# Fitting a minibinder to DNA polymerase III subunit beta

How can a small protein cover exposed hydrophobic side chains while satisfying the charged groups between them? Burying a nonpolar surface is generally favorable, but taking water from a charge is costly unless a polar partner replaces it. This site on DNA polymerase III subunit beta, from the Patescibacteria group, poses both problems.

Target sequence: MTKINQTIKNLKKYNPEKIILFGSYAWGKPTEDSDIDILIIKKTKKNPYKRIPEARKYLHGINHAFDILVMNPEEVKKRLILGDSFIEEIIKKGRILYGSAK

Starting minibinder, 87 residues: GYREFLAKQEPFLSPNMRKKMAAVLEAGEKAESKEIREFAASIISSMGAVLEEAEKLSEEERRELYYEAMLDFRSPAFDLEKMLEAQ

Here is the predicted structure of the unmutated complex.
Amino acid sequence: MTKINQTIKNLKKYNPEKIILFGSYAWGKPTEDSDIDILIIKKTKKNPYKRIPEARKYLHGINHAFDILVMNPEEVKKRLILGDSFIEEIIKKGRILYGSAK
Amino acid sequence: GYREFLAKQEPFLSPNMRKKMAAVLEAGEKAESKEIREFAASIISSMGAVLEEAEKLSEEERRELYYEAMLDFRSPAFDLEKMLEAQ
Repeated sequence: MTKINQTIKNLKKYNPEKIILFGSYAWGKPTEDSDIDILIIKKTKKNPYKRIPEARKYLHGINHAFDILVMNPEEVKKRLILGDSFIEEIIKKGRILYGSAK
Repeated sequence: GYREFLAKQEPFLSPNMRKKMAAVLEAGEKAESKEIREFAASIISSMGAVLEEAEKLSEEERRELYYEAMLDFRSPAFDLEKMLEAQ
């Protein structure tokens, strides 16, 4: 709740196109051990393995475990075309925390 | 492969992802449904092969391959969870 709002404020500084909450915090019953699961959609050509550490810098000081994915719009589109059930669930059931619904 | 990778405490493997990988192993060994055990076994086999090849790479190249492999793992792992919930 408060941590999610702080997360949004911080991650907006990363300049993403969209921030989507998924998993138990979006559609389930989170427990004390549950990660905050976030898909960040950002226009970037950086190597994928460098994106997550970059985004995590904005989450320093928030005392919670995060599961962070950073994908560019083309990667998301490609996985939807291929029928990736995990990405489809995030797009269908995820909670858009920031960015256009369309 | 898969078992050895899971045991090695790789620095990029989050505790949550480690739990997911362990759950796949358990399903492959103990799920009551043969279909579920076989699906889990297919995940273990394909991921193990990728992880084995990754161990031969430089640390930078290995991190890139691991990221892609872990992202690819999430879809079948999610499917497996749905199958277990439907039992």

All structures, and all verdicts on whether binding rises, falls or holds, come from computation rather than measurement.

The binder initially lays helix 4 across target residues including the nonpolar P48, L69 and F86, the aromatic Y49, and the charged D67 and R79. Each variant is made from and compared with the reference, the best design so far. Residues belong to the binder unless marked as the target's.

## L71H

Q: What happens when a leucine in helix 4 becomes histidine?

A: L71H is predicted to weaken binding greatly. L71 rests against target L69 and R79, where a polar ring may fit poorly. The variant cannot be placed reliably on the target, so its contacts are unknown.

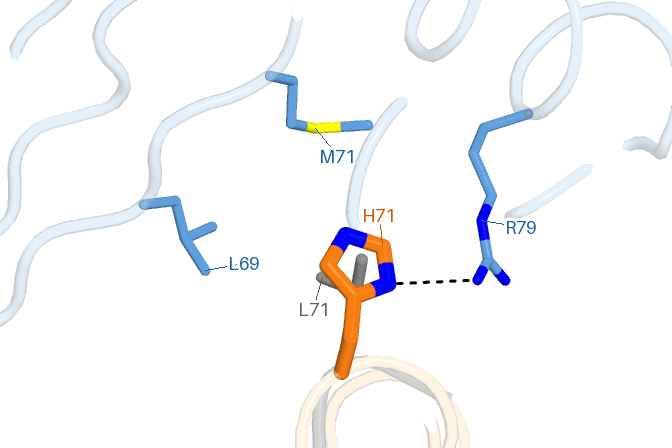
L71H beside target L69, M71 and R79, with the old side chain gray, the new one orange and target residues blue. In every panel, a dashed line is a polar contact in that particular model; the text follows the consensus of the predictions, so the two can differ.

## A77V

Q: Does it matter whether position 77 in helix 4 is alanine or valine?

A: A77V is predicted to strengthen binding greatly and becomes the reference. Neither residue touches the target steadily. Elsewhere, F12 gains packing against target Y49, the P11 backbone hydrogen-bonds to target R56, and N16 bonds to the backbone of target D33, while R74 leaves target L69. Valine may act indirectly, by adjusting how the binder sits.

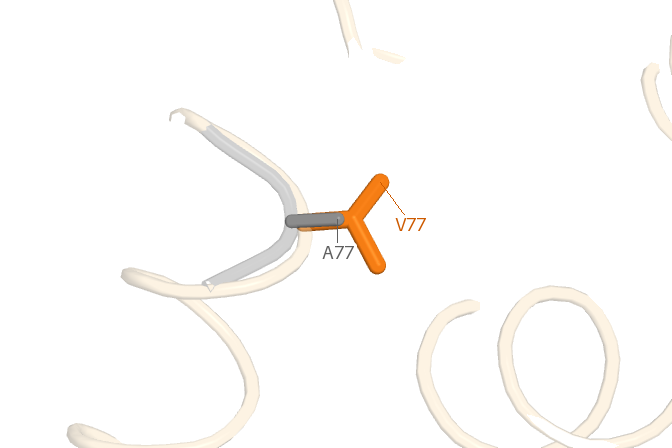
A77V, with no target residue near enough to draw.

## E64L and F78H

Q: What if helix 4 trades an acid for leucine and a phenylalanine for histidine?

A: Together, E64L and F78H strengthen predicted binding, and both are kept. L64 gives up a hydrogen bond to target N47 but covers target P48 as well as Y49. H78 stays against target S85 and F86 and hydrogen-bonds to target E89, which also gains a salt bridge from K82. Either mutation could supply the benefit.

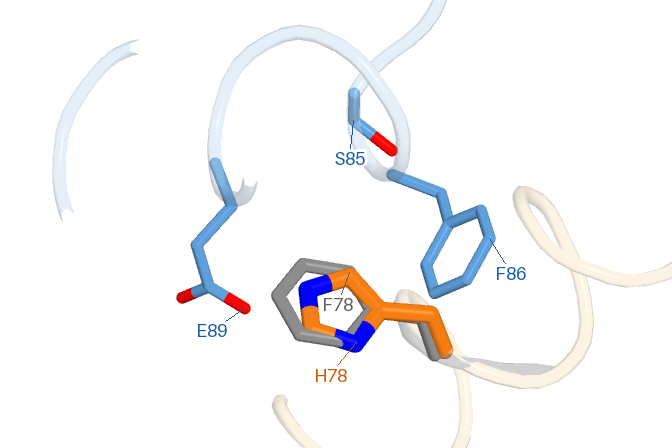
F78H with target S85, F86 and E89.

## M17R, E60Y, R63W and Y67R

Q: How do two new arginines and two new aromatics fare?

A: Predicted binding is about unchanged, so the reference stays. R17 in helix 2 forms salt bridges with target D37 and D67, while positions 60 and 63 still lie against target Y49. R67 pairs with target E75 but approaches the positive target R51, and hydrogen bonds from E60 and the F12 backbone disappear. Gains and costs may cancel.

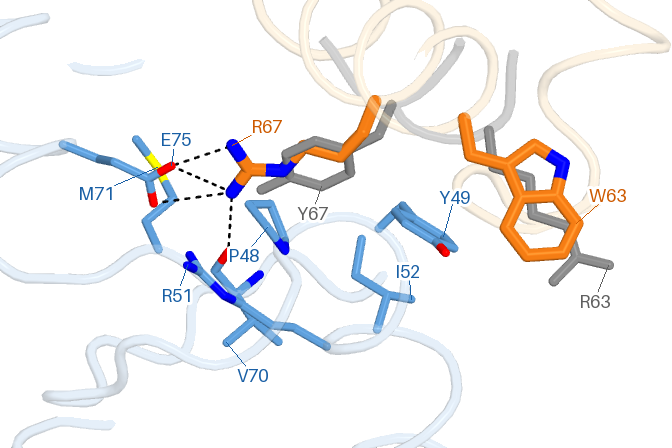
Y67R and R63W among target P48, Y49, R51, V70 and E75.

## E10D, L13E, Y67F and D79M

Q: What follows when two loop mutations accompany two less polar residues in helix 4?

A: The combination is predicted to weaken binding. F67 lacks the hydroxyl that bonds to the backbone of target V70, and M79 loses the bond to target S85. Positions 10 and 13 make little contact before or after, but nearby F12 shifts from target Y49 and I52 to P53. No single cause is isolated.

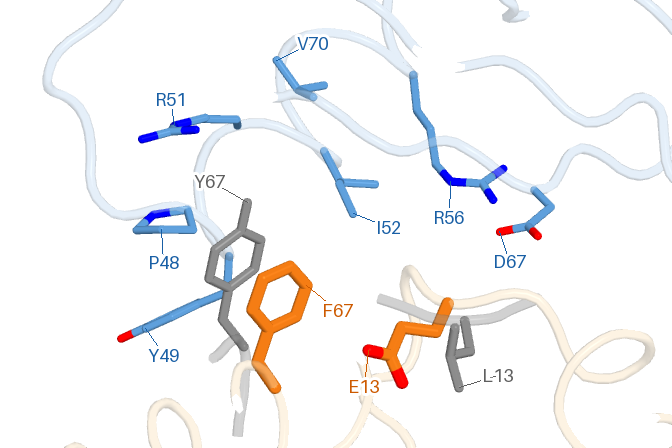
Y67F and L13E with target P48, Y49, I52, R56 and V70.

## E10N, S14G, R63K and R74Y

Q: Suppose two loop positions change along with two arginines in helix 4?

A: Modelled binding weakens sharply, and no dependable bound arrangement emerges. In the reference, S14 hydrogen-bonds to target D35, R63 lies against target Y49, and R74 pairs with target D67. Removing the hydrogen bond or the salt bridge could contribute.

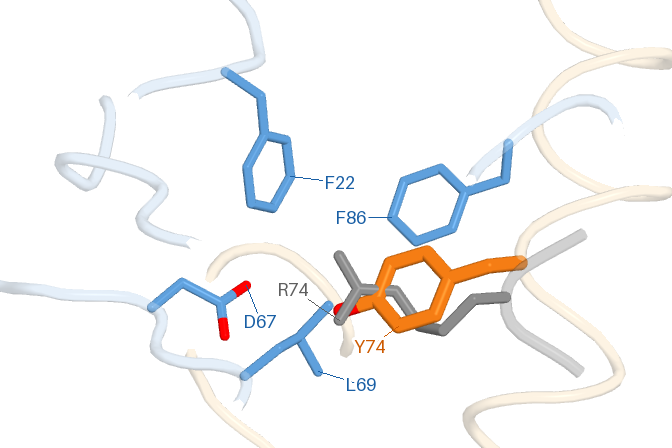
R74Y near target F22, D67, L69 and F86.

## L13Y

Q: What does tyrosine do at loop position 13?

A: L13Y is expected to weaken binding. Leucine only grazes target R56 and tyrosine finds no lasting partner, so the contacts do not explain the result.

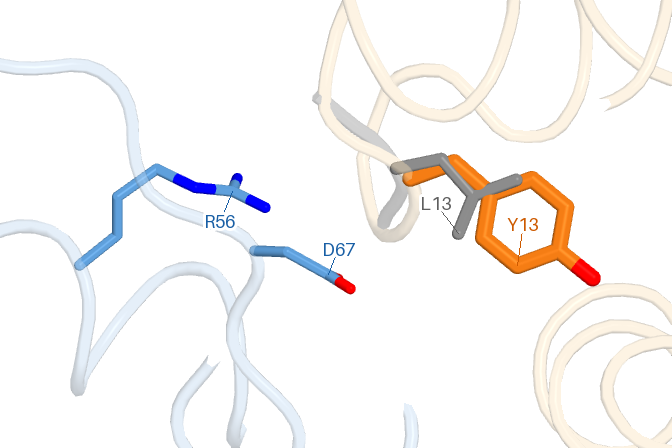
L13Y with target R56 and D67.

## D72N

Q: What if an aspartate in helix 4 becomes a neutral amide?

A: D72N leaves predicted binding much the same and is not adopted. A hydrogen bond replaces the salt bridge to target R79, suggesting that a neutral polar partner suffices here.

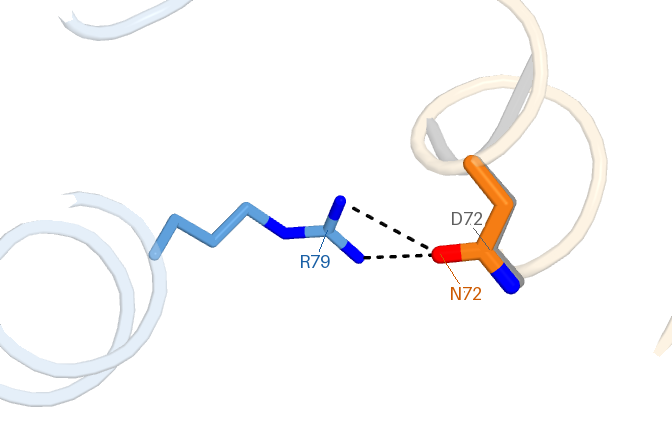
D72N beside target R79.

## F12Y, N16Q, L64D and D79E

Q: How do three conservative mutations combine with an acid at position 64?

A: This variant is predicted to weaken binding substantially. Y12 still lies against target Y49 and I52, but Q16 loses hydrogen bonds to target D33 and D35, and E79 loses the one to target S85. D64 gives up packing on target P48 and Y49. Longer polar side chains may overshoot their partners, and an acid may suit that patch poorly.

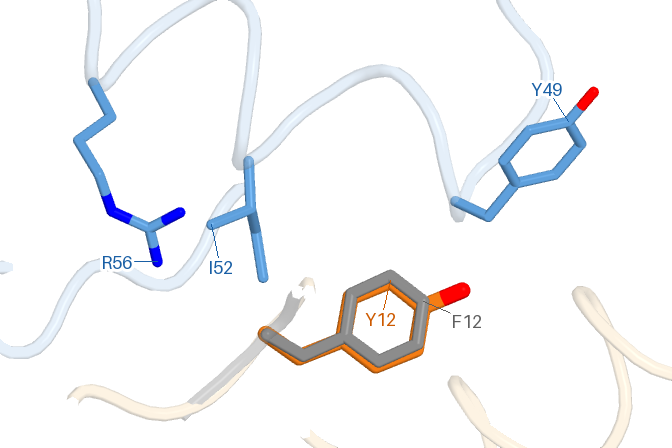
F12Y with target Y49, I52 and R56.

## P11E, M17T, R63N and P76L

Q: What comes of replacing two prolines, a methionine and an arginine?

A: These mutations are predicted to strengthen binding, and all four enter the reference. T17 hydrogen-bonds to target D67, which methionine only brushes. E11 keeps the backbone bond to target R56, and N63 stays against target Y49. L76 has no steady target contact, though removing proline may stabilize helix 4. S75 gains a bond to target D84 while some other hydrogen bonds lapse, so the credit cannot be assigned.

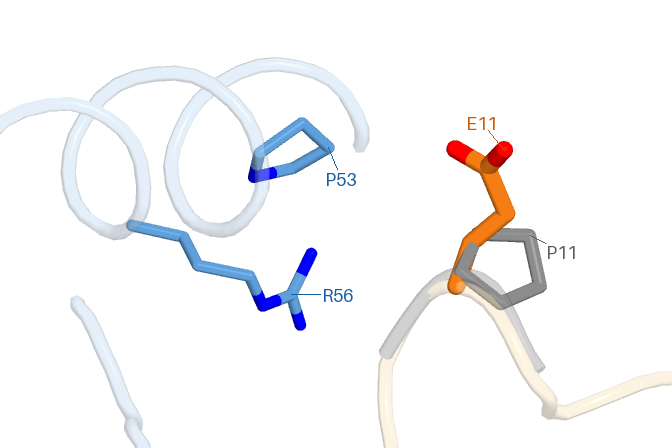
P11E near target P53 and R56.

## L71S

Q: How does a small polar residue behave at position 71?

A: L71S weakens binding in the prediction. Serine hydrogen-bonds to target R79 instead of packing against it, and M70 loses contact with target L69. Together with L71H, this suggests that nonpolar bulk matters here.

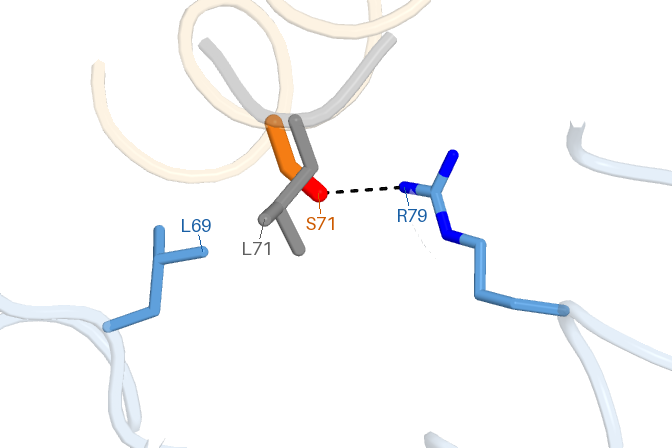
L71S beside target L69 and R79.

## E60L, D72R, H78M and D79S

Q: What if helix 4 exchanges three acids and its histidine?

A: A large weakening of binding is predicted. R72 loses the salt bridge to target R79, plausibly through repulsion. M78 keeps some packing but loses hydrogen bonds to target S85 and E89, and S79 scarcely reaches target S85. New contacts, including L60 against target Y49 and a bridge from E68 to target R79, apparently fail to compensate.

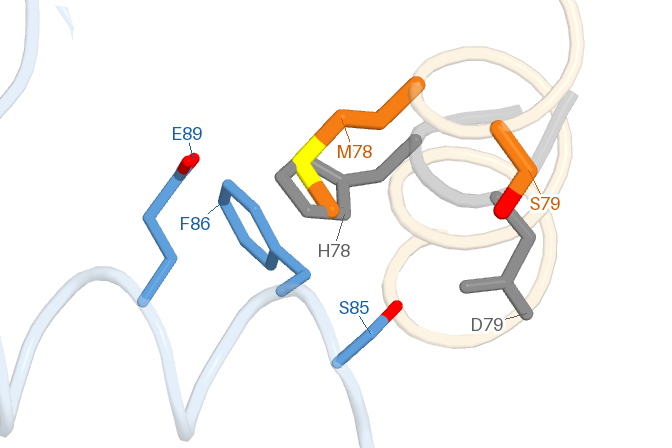
H78M and D79S with target S85, F86 and E89.

## T17I and R74Y

Q: What happens when both partners of target D67 change?

A: T17I with R74Y is predicted to weaken binding severely. I17 touches target D67 without a hydrogen bond, while Y74 offers it a hydrogen bond in place of a salt bridge. Covering this acid without a countercharge may be costly, although R74Y is never tested alone.

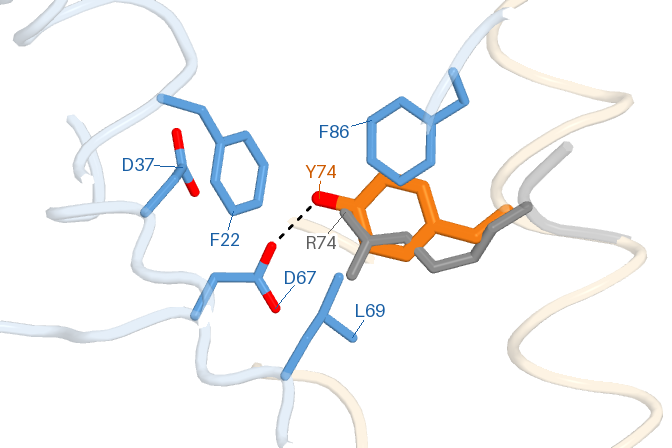
R74Y among target F22, D37, D67, L69 and F86.

## N63Q

Q: Does a longer amide at position 63 change anything?

A: With N63Q, computed binding holds about level, and the reference keeps asparagine. Both amides lie against target Y49, as arginine and tryptophan do, which suggests a tolerant position.

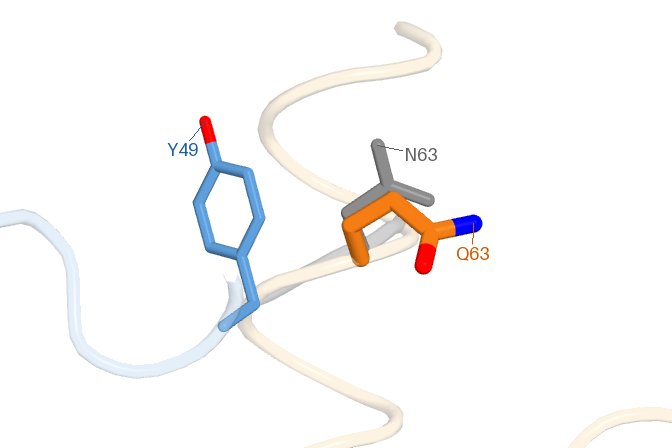
N63Q beside target Y49.

## L64M

Q: How does methionine compare with leucine at position 64?

A: L64M is predicted to roughly preserve binding and is not carried forward. Both cover target P48 and Y49, so nonpolar character may matter more than exact shape.

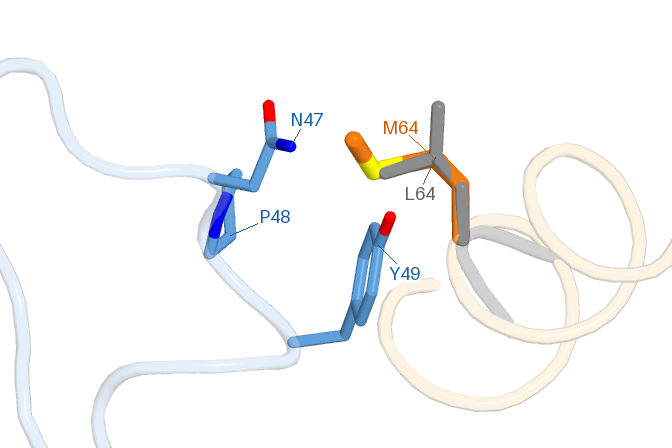
L64M with target N47, P48 and Y49.

## Y67L

Q: What if leucine replaces the tyrosine at position 67?

A: Y67L is predicted to weaken binding. Leucine still meets target P48 but loses target Y49 and the hydrogen bond to the backbone of target V70. That bond is also missing in the weaker Y67F combination and survives in the neutral Y67R one, suggesting that it contributes.

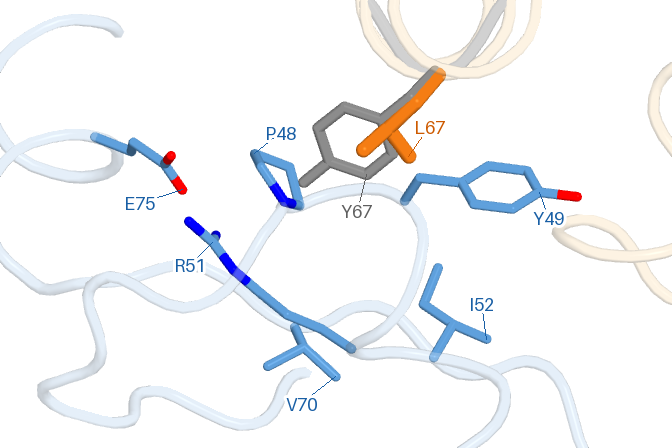
Y67L among target P48, Y49, I52 and V70.

## What this target wants from a binder

The best design carries P11E, M17T, R63N, E64L, P76L, A77V and F78H, and is predicted to bind far more strongly than the start.

Final sequence: GYREFLAKQEEFLSPNTRKKMAAVLEAGEKAESKEIREFAASIISSMGAVLEEAEKLSEEERNLLYYEAMLDFRSLVHDLEKMLEAQ

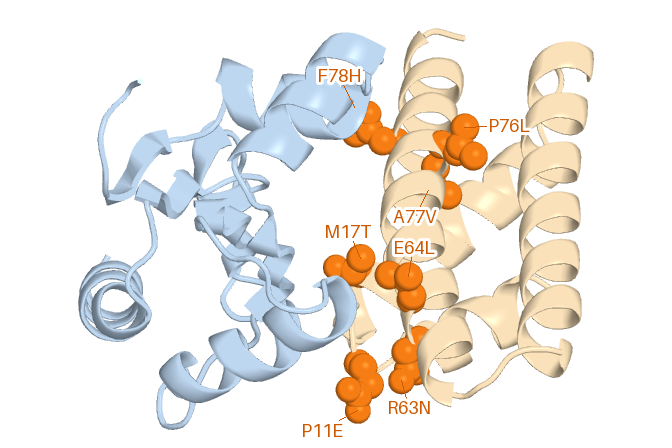
The final complex, with the target pale blue, the binder pale orange and side chains that differ from the start as orange spheres.

The predictions favor nonpolar cover for target P48, Y49 and I52, shared between F12 and a leucine or methionine at 64, plus leucine at 71 against target R79. Position 67 appears to need a long side chain that both packs and donates a hydrogen bond to the backbone of target V70.

Around this packing, they favor matched polar partners: R74 and T17 for target D67, S14 and N16 for target D35, aspartate or asparagine at 72 for target R79, and H78, D79 and K82 for target S85 and E89. Valine at 77 is strongly favored despite having no steady target contact.

They disfavor polar residues at 71, tyrosine at 13 and leucine at 67. With less certainty, because the mutations come in groups, they also argue against tyrosine at 74, arginine at 72, aspartate at 64 and changes that break the hydrogen bonds at 16, 78 or 79.